The target is an HNH nuclease domain-containing protein.

Target sequence: MNNRKKRDNKLYSVTRKQAYERDNGQCVICGYRAEQCHHIVFRSQGGLSDLRNLACLCMQCHNQAHGVFAKEIRKHLLEEIEKRTDEYEKMQN

Starting binder: QPRLFRHLSSFMQVIANAKSPEFRAALIDLGQRFLNGELKSPPVSNLSPEDREKIREFLREERRRQ

All structures and binding outcomes here are computed, not measured.

Is the design with K19Y and F23Y predicted to bind worse than the template (the best design so far, initially the starting binder)?

Prediction: Yes, far worse. In the template, binder Lys19 makes a backbone hydrogen bond with target Ile29, and binder Phe23 rests against target Ile29, His76 and Leu77. The mutant cannot be placed reliably, and neither mutation can be singled out.

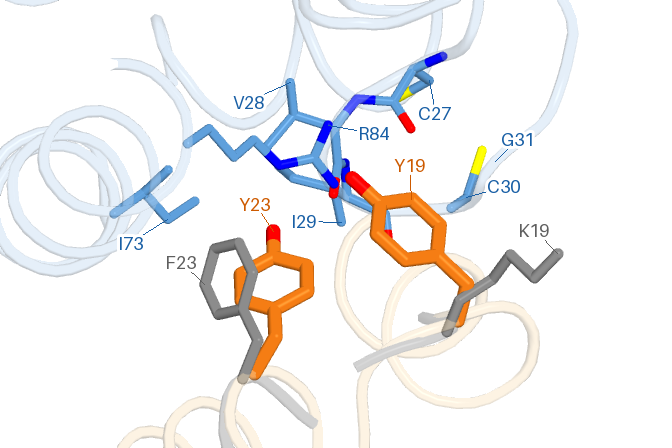
K19Y and F23Y overlaid on the template's pose, with old side chains gray, new ones orange and target residues, including Ile29, Cys30 and Gly31, blue. Here and below, any dashes link polar atoms that lie close in one sampled model; a bond that most other predictions lack is treated as absent in the text.

Would K19R with P42V be expected to make this a weaker binder?

Prediction: Not weaker; stronger, in fact, and this design becomes the template. Binder Arg19 keeps the backbone bond to target Ile29 and contact with Cys30, though not Gly31. Binder Val42 meets target Val68 as proline does, while binder Phe23 loses target Leu77. These contacts do not explain the gain.

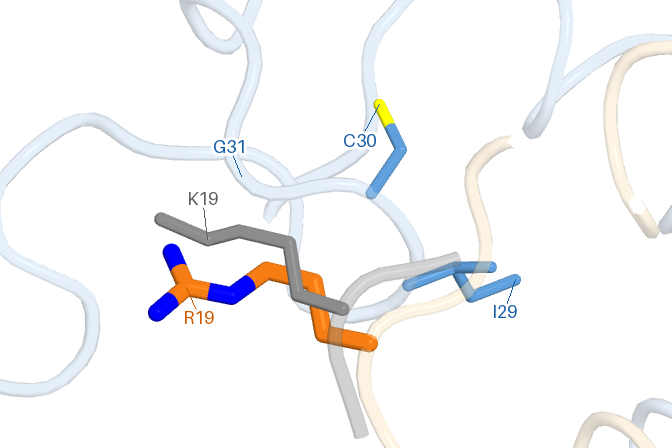
K19R beside target Ile29, Cys30 and Gly31.

How do F11W and F23Y together look for binding?

Prediction: Poor; binding deteriorates sharply. The template's Phe11 lies against target Gln64 and Phe69, and its Phe23 against target Ile29 and His76. Both rings grow and may crowd these sites, but no dependable pose shows how.

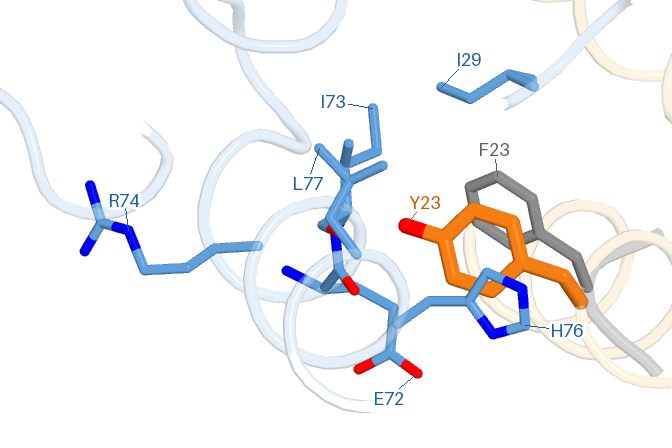
F23Y overlaid on the template's pose near target Ile29, His76 and Leu77.

What is the impact of F11W alone on computed binding strength?

Prediction: Binding strength decreases greatly. Binder Trp11 touches target Gln64 and Phe69 just as phenylalanine does, so the contacts leave the loss unexplained. The larger indole may fit less comfortably.

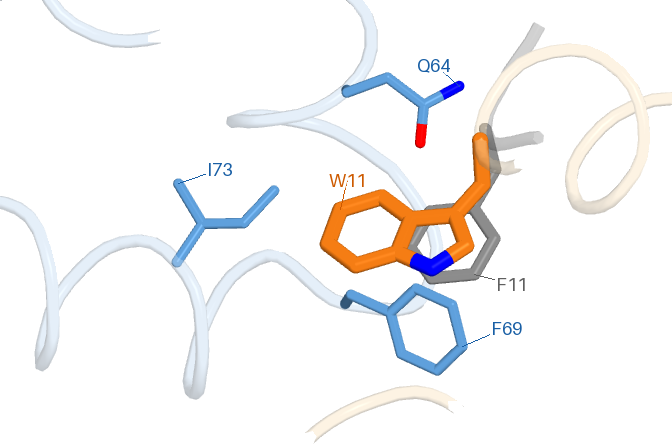
F11W with target Gln64, Phe69 and Ile73.

True or false: with F11Y and F34Y, the design is expected to bind less well than the template?

Prediction: True, much less well. Both new tyrosines still meet target Phe69, and binder Tyr11 retains target Gln64, but binder Ser10 loses its hydrogen bond to that glutamine. Added hydroxyls may be unwelcome around this nonpolar patch.

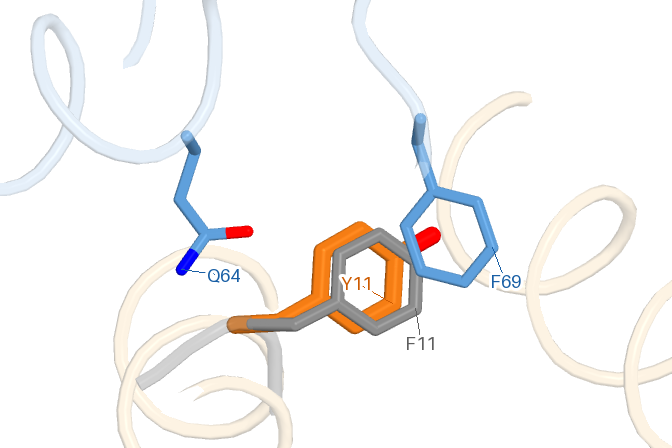
F11Y beside target Gln64 and Phe69.

Is H7A a neutral mutation as far as predicted binding goes?

Prediction: No, it is highly detrimental. Binder His7 nestles against target Gln64, Gly67 and Val68, hydrogen bonding with Gln64 and the Val68 backbone. Alanine only grazes this site. Binder Ser10 also loses its bonds to target Gln60, and binder Phe11 its contact with target Gln64, suggesting that histidine seats the first helix.

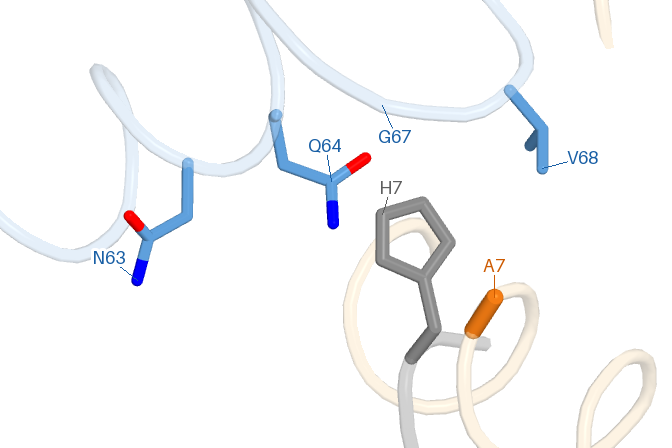
H7A with target Gln64, Gly67 and Val68.

Is the design with V14M and A18R modelled as worse at binding than the template?

Prediction: Yes, far worse. The template's Val14 sits against target Gln60 and Cys61, while its loop residue Ala18 brushes target Ile29. Longer side chains may lack room, but no trustworthy pose emerges to separate their effects.

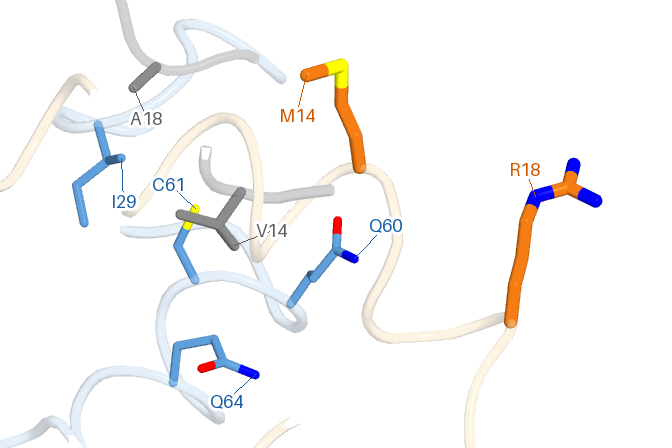
V14M and A18R overlaid on the template's pose near target Ile29, Gln60 and Cys61.

Might F11Y alone weaken predicted binding?

Prediction: Yes, it gives a much weaker binder. Binder Tyr11 keeps target Phe69 but loses Gln64, and a new contact between binder Leu4 and target Val68 does not compensate. Since tryptophan also fares badly, the site seems to prefer phenylalanine's smaller, wholly nonpolar ring.

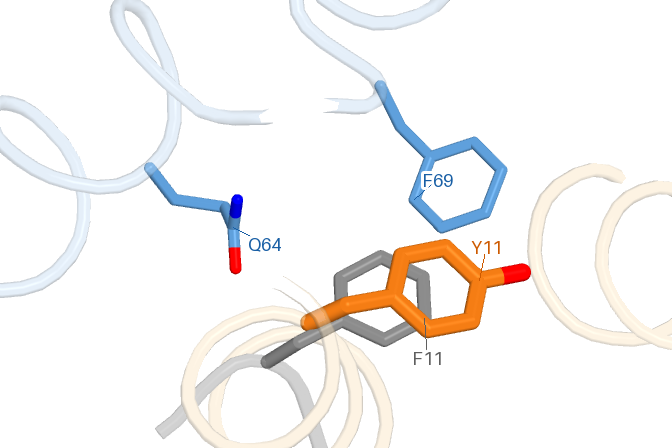
F11Y with target Gln64 and Phe69.

How does S20R look for binding?

Prediction: Promising: binding improves, and S20R joins the template. Binder Ser20 has no consistent partner, whereas Arg20 reaches from its loop to hydrogen bond with target Gln26 and the backbones of Cys27 and Val28, lying along Cys30 and Gly31. Arginine's long, donor-rich side chain suits backbone carbonyls, which apparently outweighs the like charge of nearby target Arg84. Binder Arg19 shifts its backbone bond from target Ile29 to Cys30, and binder Ala18 takes over its packing against that cysteine.

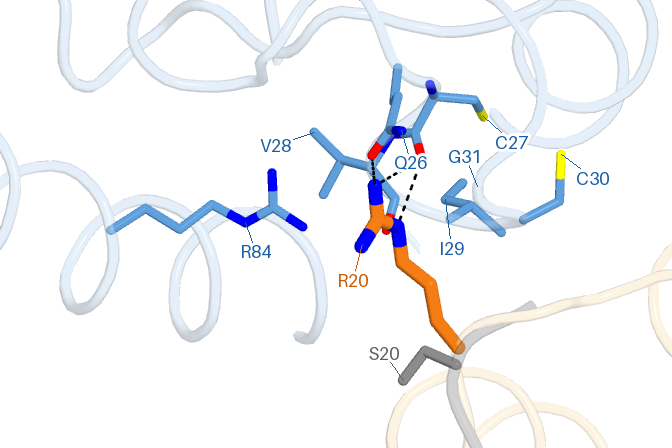
S20R, with the old binder overlaid on the new pose, near target Gln26, Cys27, Val28 and Arg84.

What does F23Y alone do to modelled binding strength?

Prediction: Binding strength falls steeply. On the second helix, binder Phe23 contacts target Val28, Ile29, His76, Leu77 and Glu80; tyrosine retains only Ile29. Binder His7 also loses target Gln64 and Gly67. The hydroxyl probably fits poorly here and disturbs the wider interface.

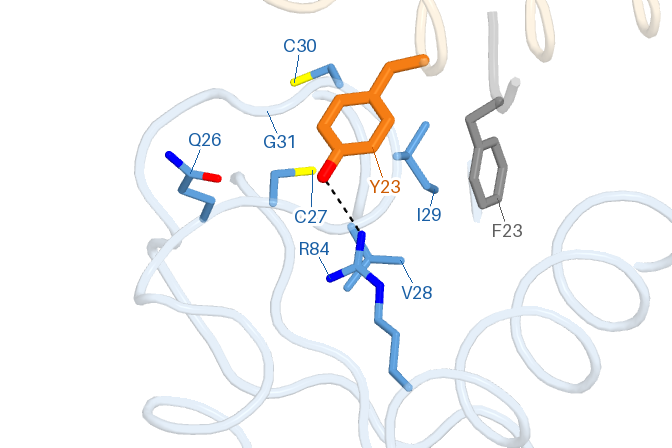
F23Y near target Val28, Ile29 and Cys30.

True or false: with F23M and K54R, predicted binding falls below the template's?

Prediction: False; it binds about as well, and the template stays unchanged. Binder Met23 keeps target Ile29 and His76, although binder Arg20 loses its bond to target Val28. Binder position 54 has no lasting contact either way. Flexible, nonpolar methionine seems to fit where tyrosine does not.

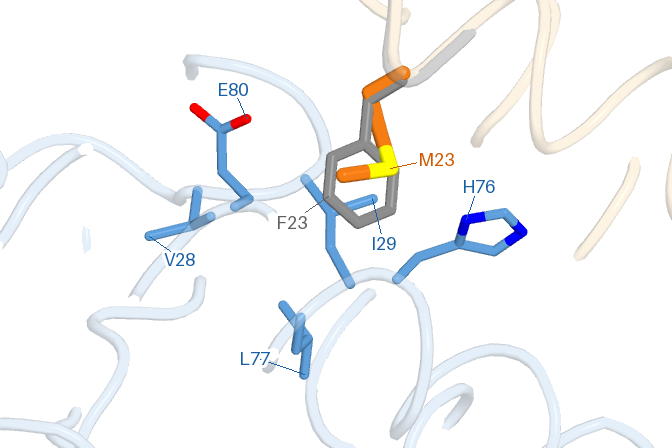
F23M with target Val28, Ile29, His76 and Leu77.

Is H7R neutral for computed binding?

Prediction: No, it is very harmful. Binder Arg7 merely skims target Gln64, giving up histidine's hydrogen bonds and close fit, and binder Ser10 again loses its bonds to target Gln60. With both alanine and arginine faring badly, the compact polar ring appears to matter.

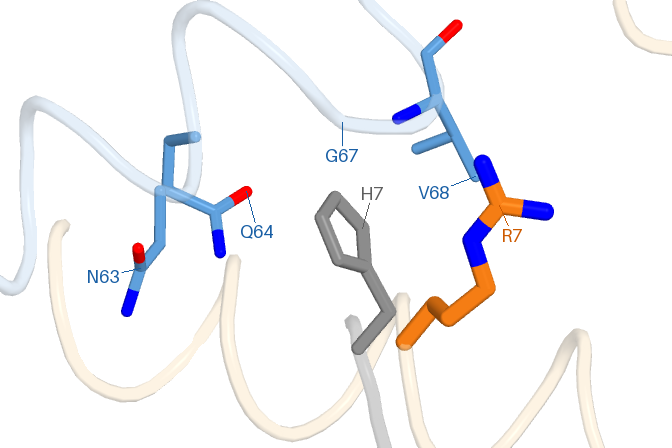
H7R beside target Gln64, Gly67 and Val68.

Is the R19K design expected to bind worse than the template?

Prediction: No, they are comparable, and the template keeps Arg19. Binder Lys19 preserves the backbone bond with target Cys30 and contact with Tyr32, adding a bond to the Gly31 backbone. A bond between backbones plausibly works with either long, basic side chain.

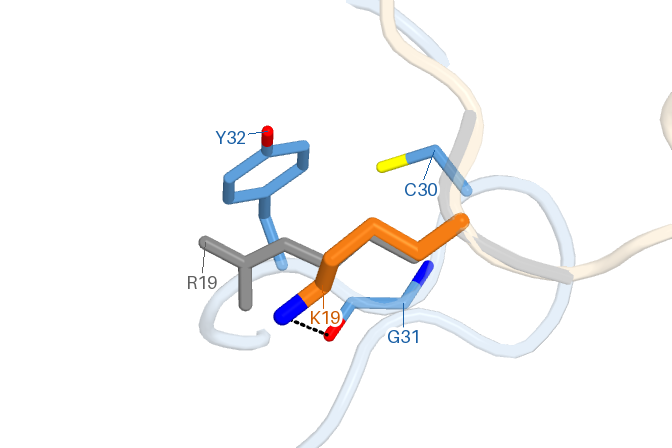
R19K with target Cys30, Gly31 and Tyr32.

Would L8F with R19Y give a weaker binder in the predictions?

Prediction: Yes, a far weaker one. The template's Leu8 leans on target Phe69, and its Arg19 on target Tyr32. Rings beside rings might seem attractive, but the mutant has no reliable placement, leaving the cause unresolved.

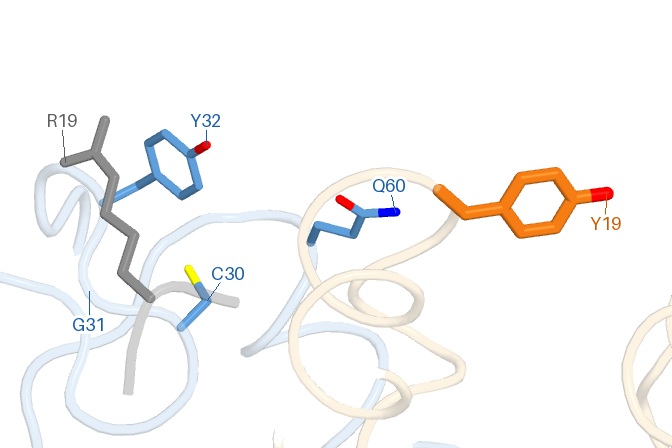
R19Y overlaid on the template's pose near target Cys30, Gly31 and Tyr32.

How do H7E and F11R look for binding?

Prediction: Poor; binding deteriorates severely. The template's His7 and Phe11 together cover target Gln64, Gly67, Val68 and Phe69. Charged chains probably substitute poorly for these rings, although the mutant's pose is too uncertain to show it.

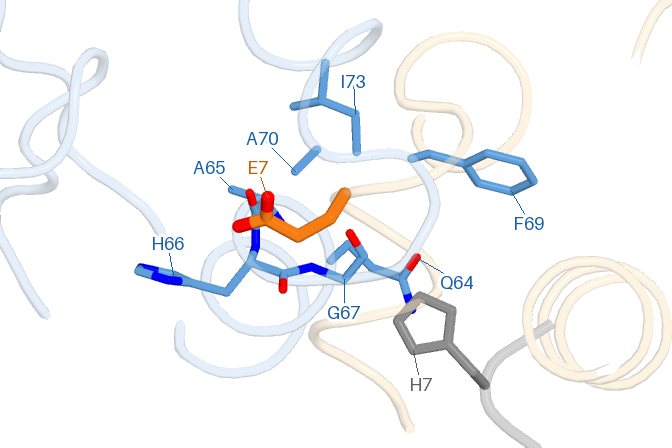
H7E overlaid on the template's pose near target Gln64, Gly67 and Phe69.

How do A18N and L39I affect predicted binding strength?

Prediction: Binding strength increases, and both mutations enter the template. Binder Asn18 keeps alanine's contact with target Cys30 and adds a hydrogen bond to the Ile29 backbone. Binder Ile39, like leucine, meets target Phe69 and Glu72. Binder Asn17 gains a bond to target Tyr32, while binder His7 loses its bond to target Val68. The new amide may help, but neither mutation is tested alone.

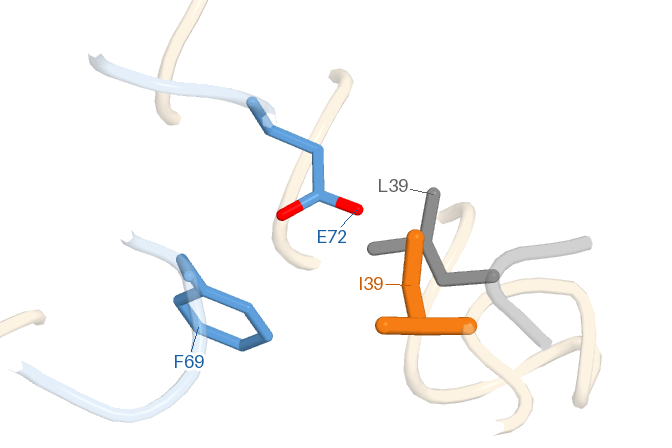
L39I beside target Phe69 and Glu72.

True or false: with S41I and V42W, the modelled design no longer binds as well as the template?

Prediction: True, it binds less well. Binder Ile41 loses serine's faint touch on target Val68, and binder Trp42 keeps valine's contact with target Val68 but not Phe69. This binder loop may accommodate extra bulk poorly.

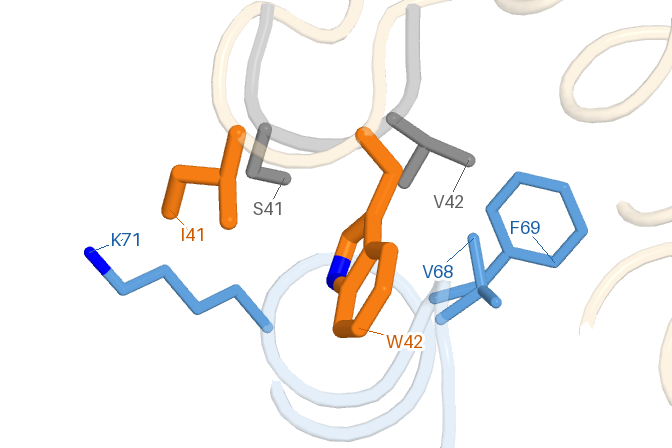
S41I and V42W with target Val68, Phe69 and Lys71.

Is A26N with L27V neutral for expected binding?

Prediction: No, it is strongly detrimental. The template's Ala26 sits against target His76, and its Leu27 lightly touches target Ile29 and Ile73. Both replacements are poorer helix formers and might unsettle the second helix, though no credible pose is available to check.

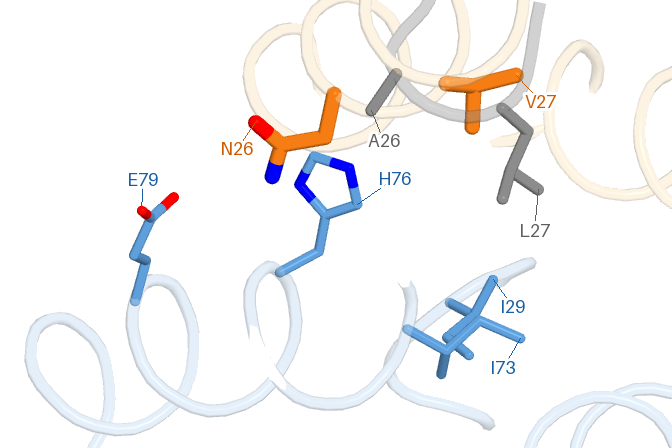
A26N and L27V overlaid on the template's pose near target Ile29, Ile73 and His76.

The best design overall carries A18N, K19R, S20R, L39I and P42V. It has a confidently modelled interface and is predicted to bind far better than the starting binder.

Final sequence: QPRLFRHLSSFMQVIANNRRPEFRAALIDLGQRFLNGEIKSVPVSNLSPEDREKIREFLREERRRQ

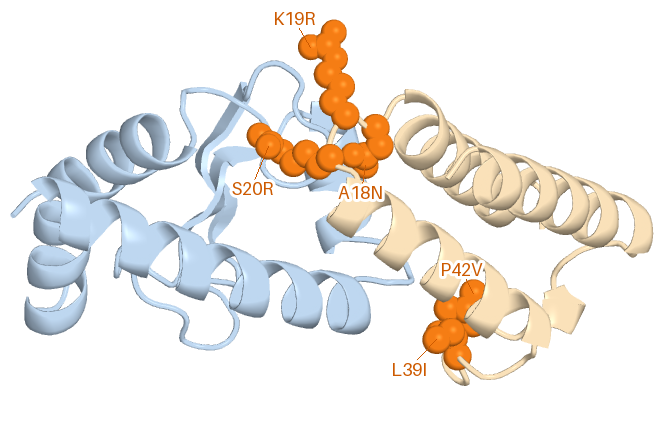
The final complex, with the target pale blue, the binder pale orange and side chains that differ from the start as orange spheres.

Against this target, the predictions favor a first helix presenting His7 and Phe11 to the target stretch from Gln64 to Phe69, with binder Ser10 and Gln13 hydrogen bonding to target Gln60 and binder Val14 packed alongside. Nonpolar binder residues Leu8, Leu30, Phe34, Ile39 and Val42 surround target Phe69. Along the target loop from Gln26 to Tyr32, they favor hydrogen bonds to the backbone, most clearly from binder Arg20 and possibly Asn18, with arginine or lysine at binder position 19. At binder position 23, facing target Ile29 and His76, they favor nonpolar phenylalanine or, apparently, methionine.

The predictions argue against tyrosine at binder position 11 or 23, tryptophan at 11, and alanine or arginine at 7. Extra bulk at 8, 14, 41 or 42, arginine at 18, tyrosine at 19, and A26N with L27V also warrant caution, though that evidence comes only from paired mutations.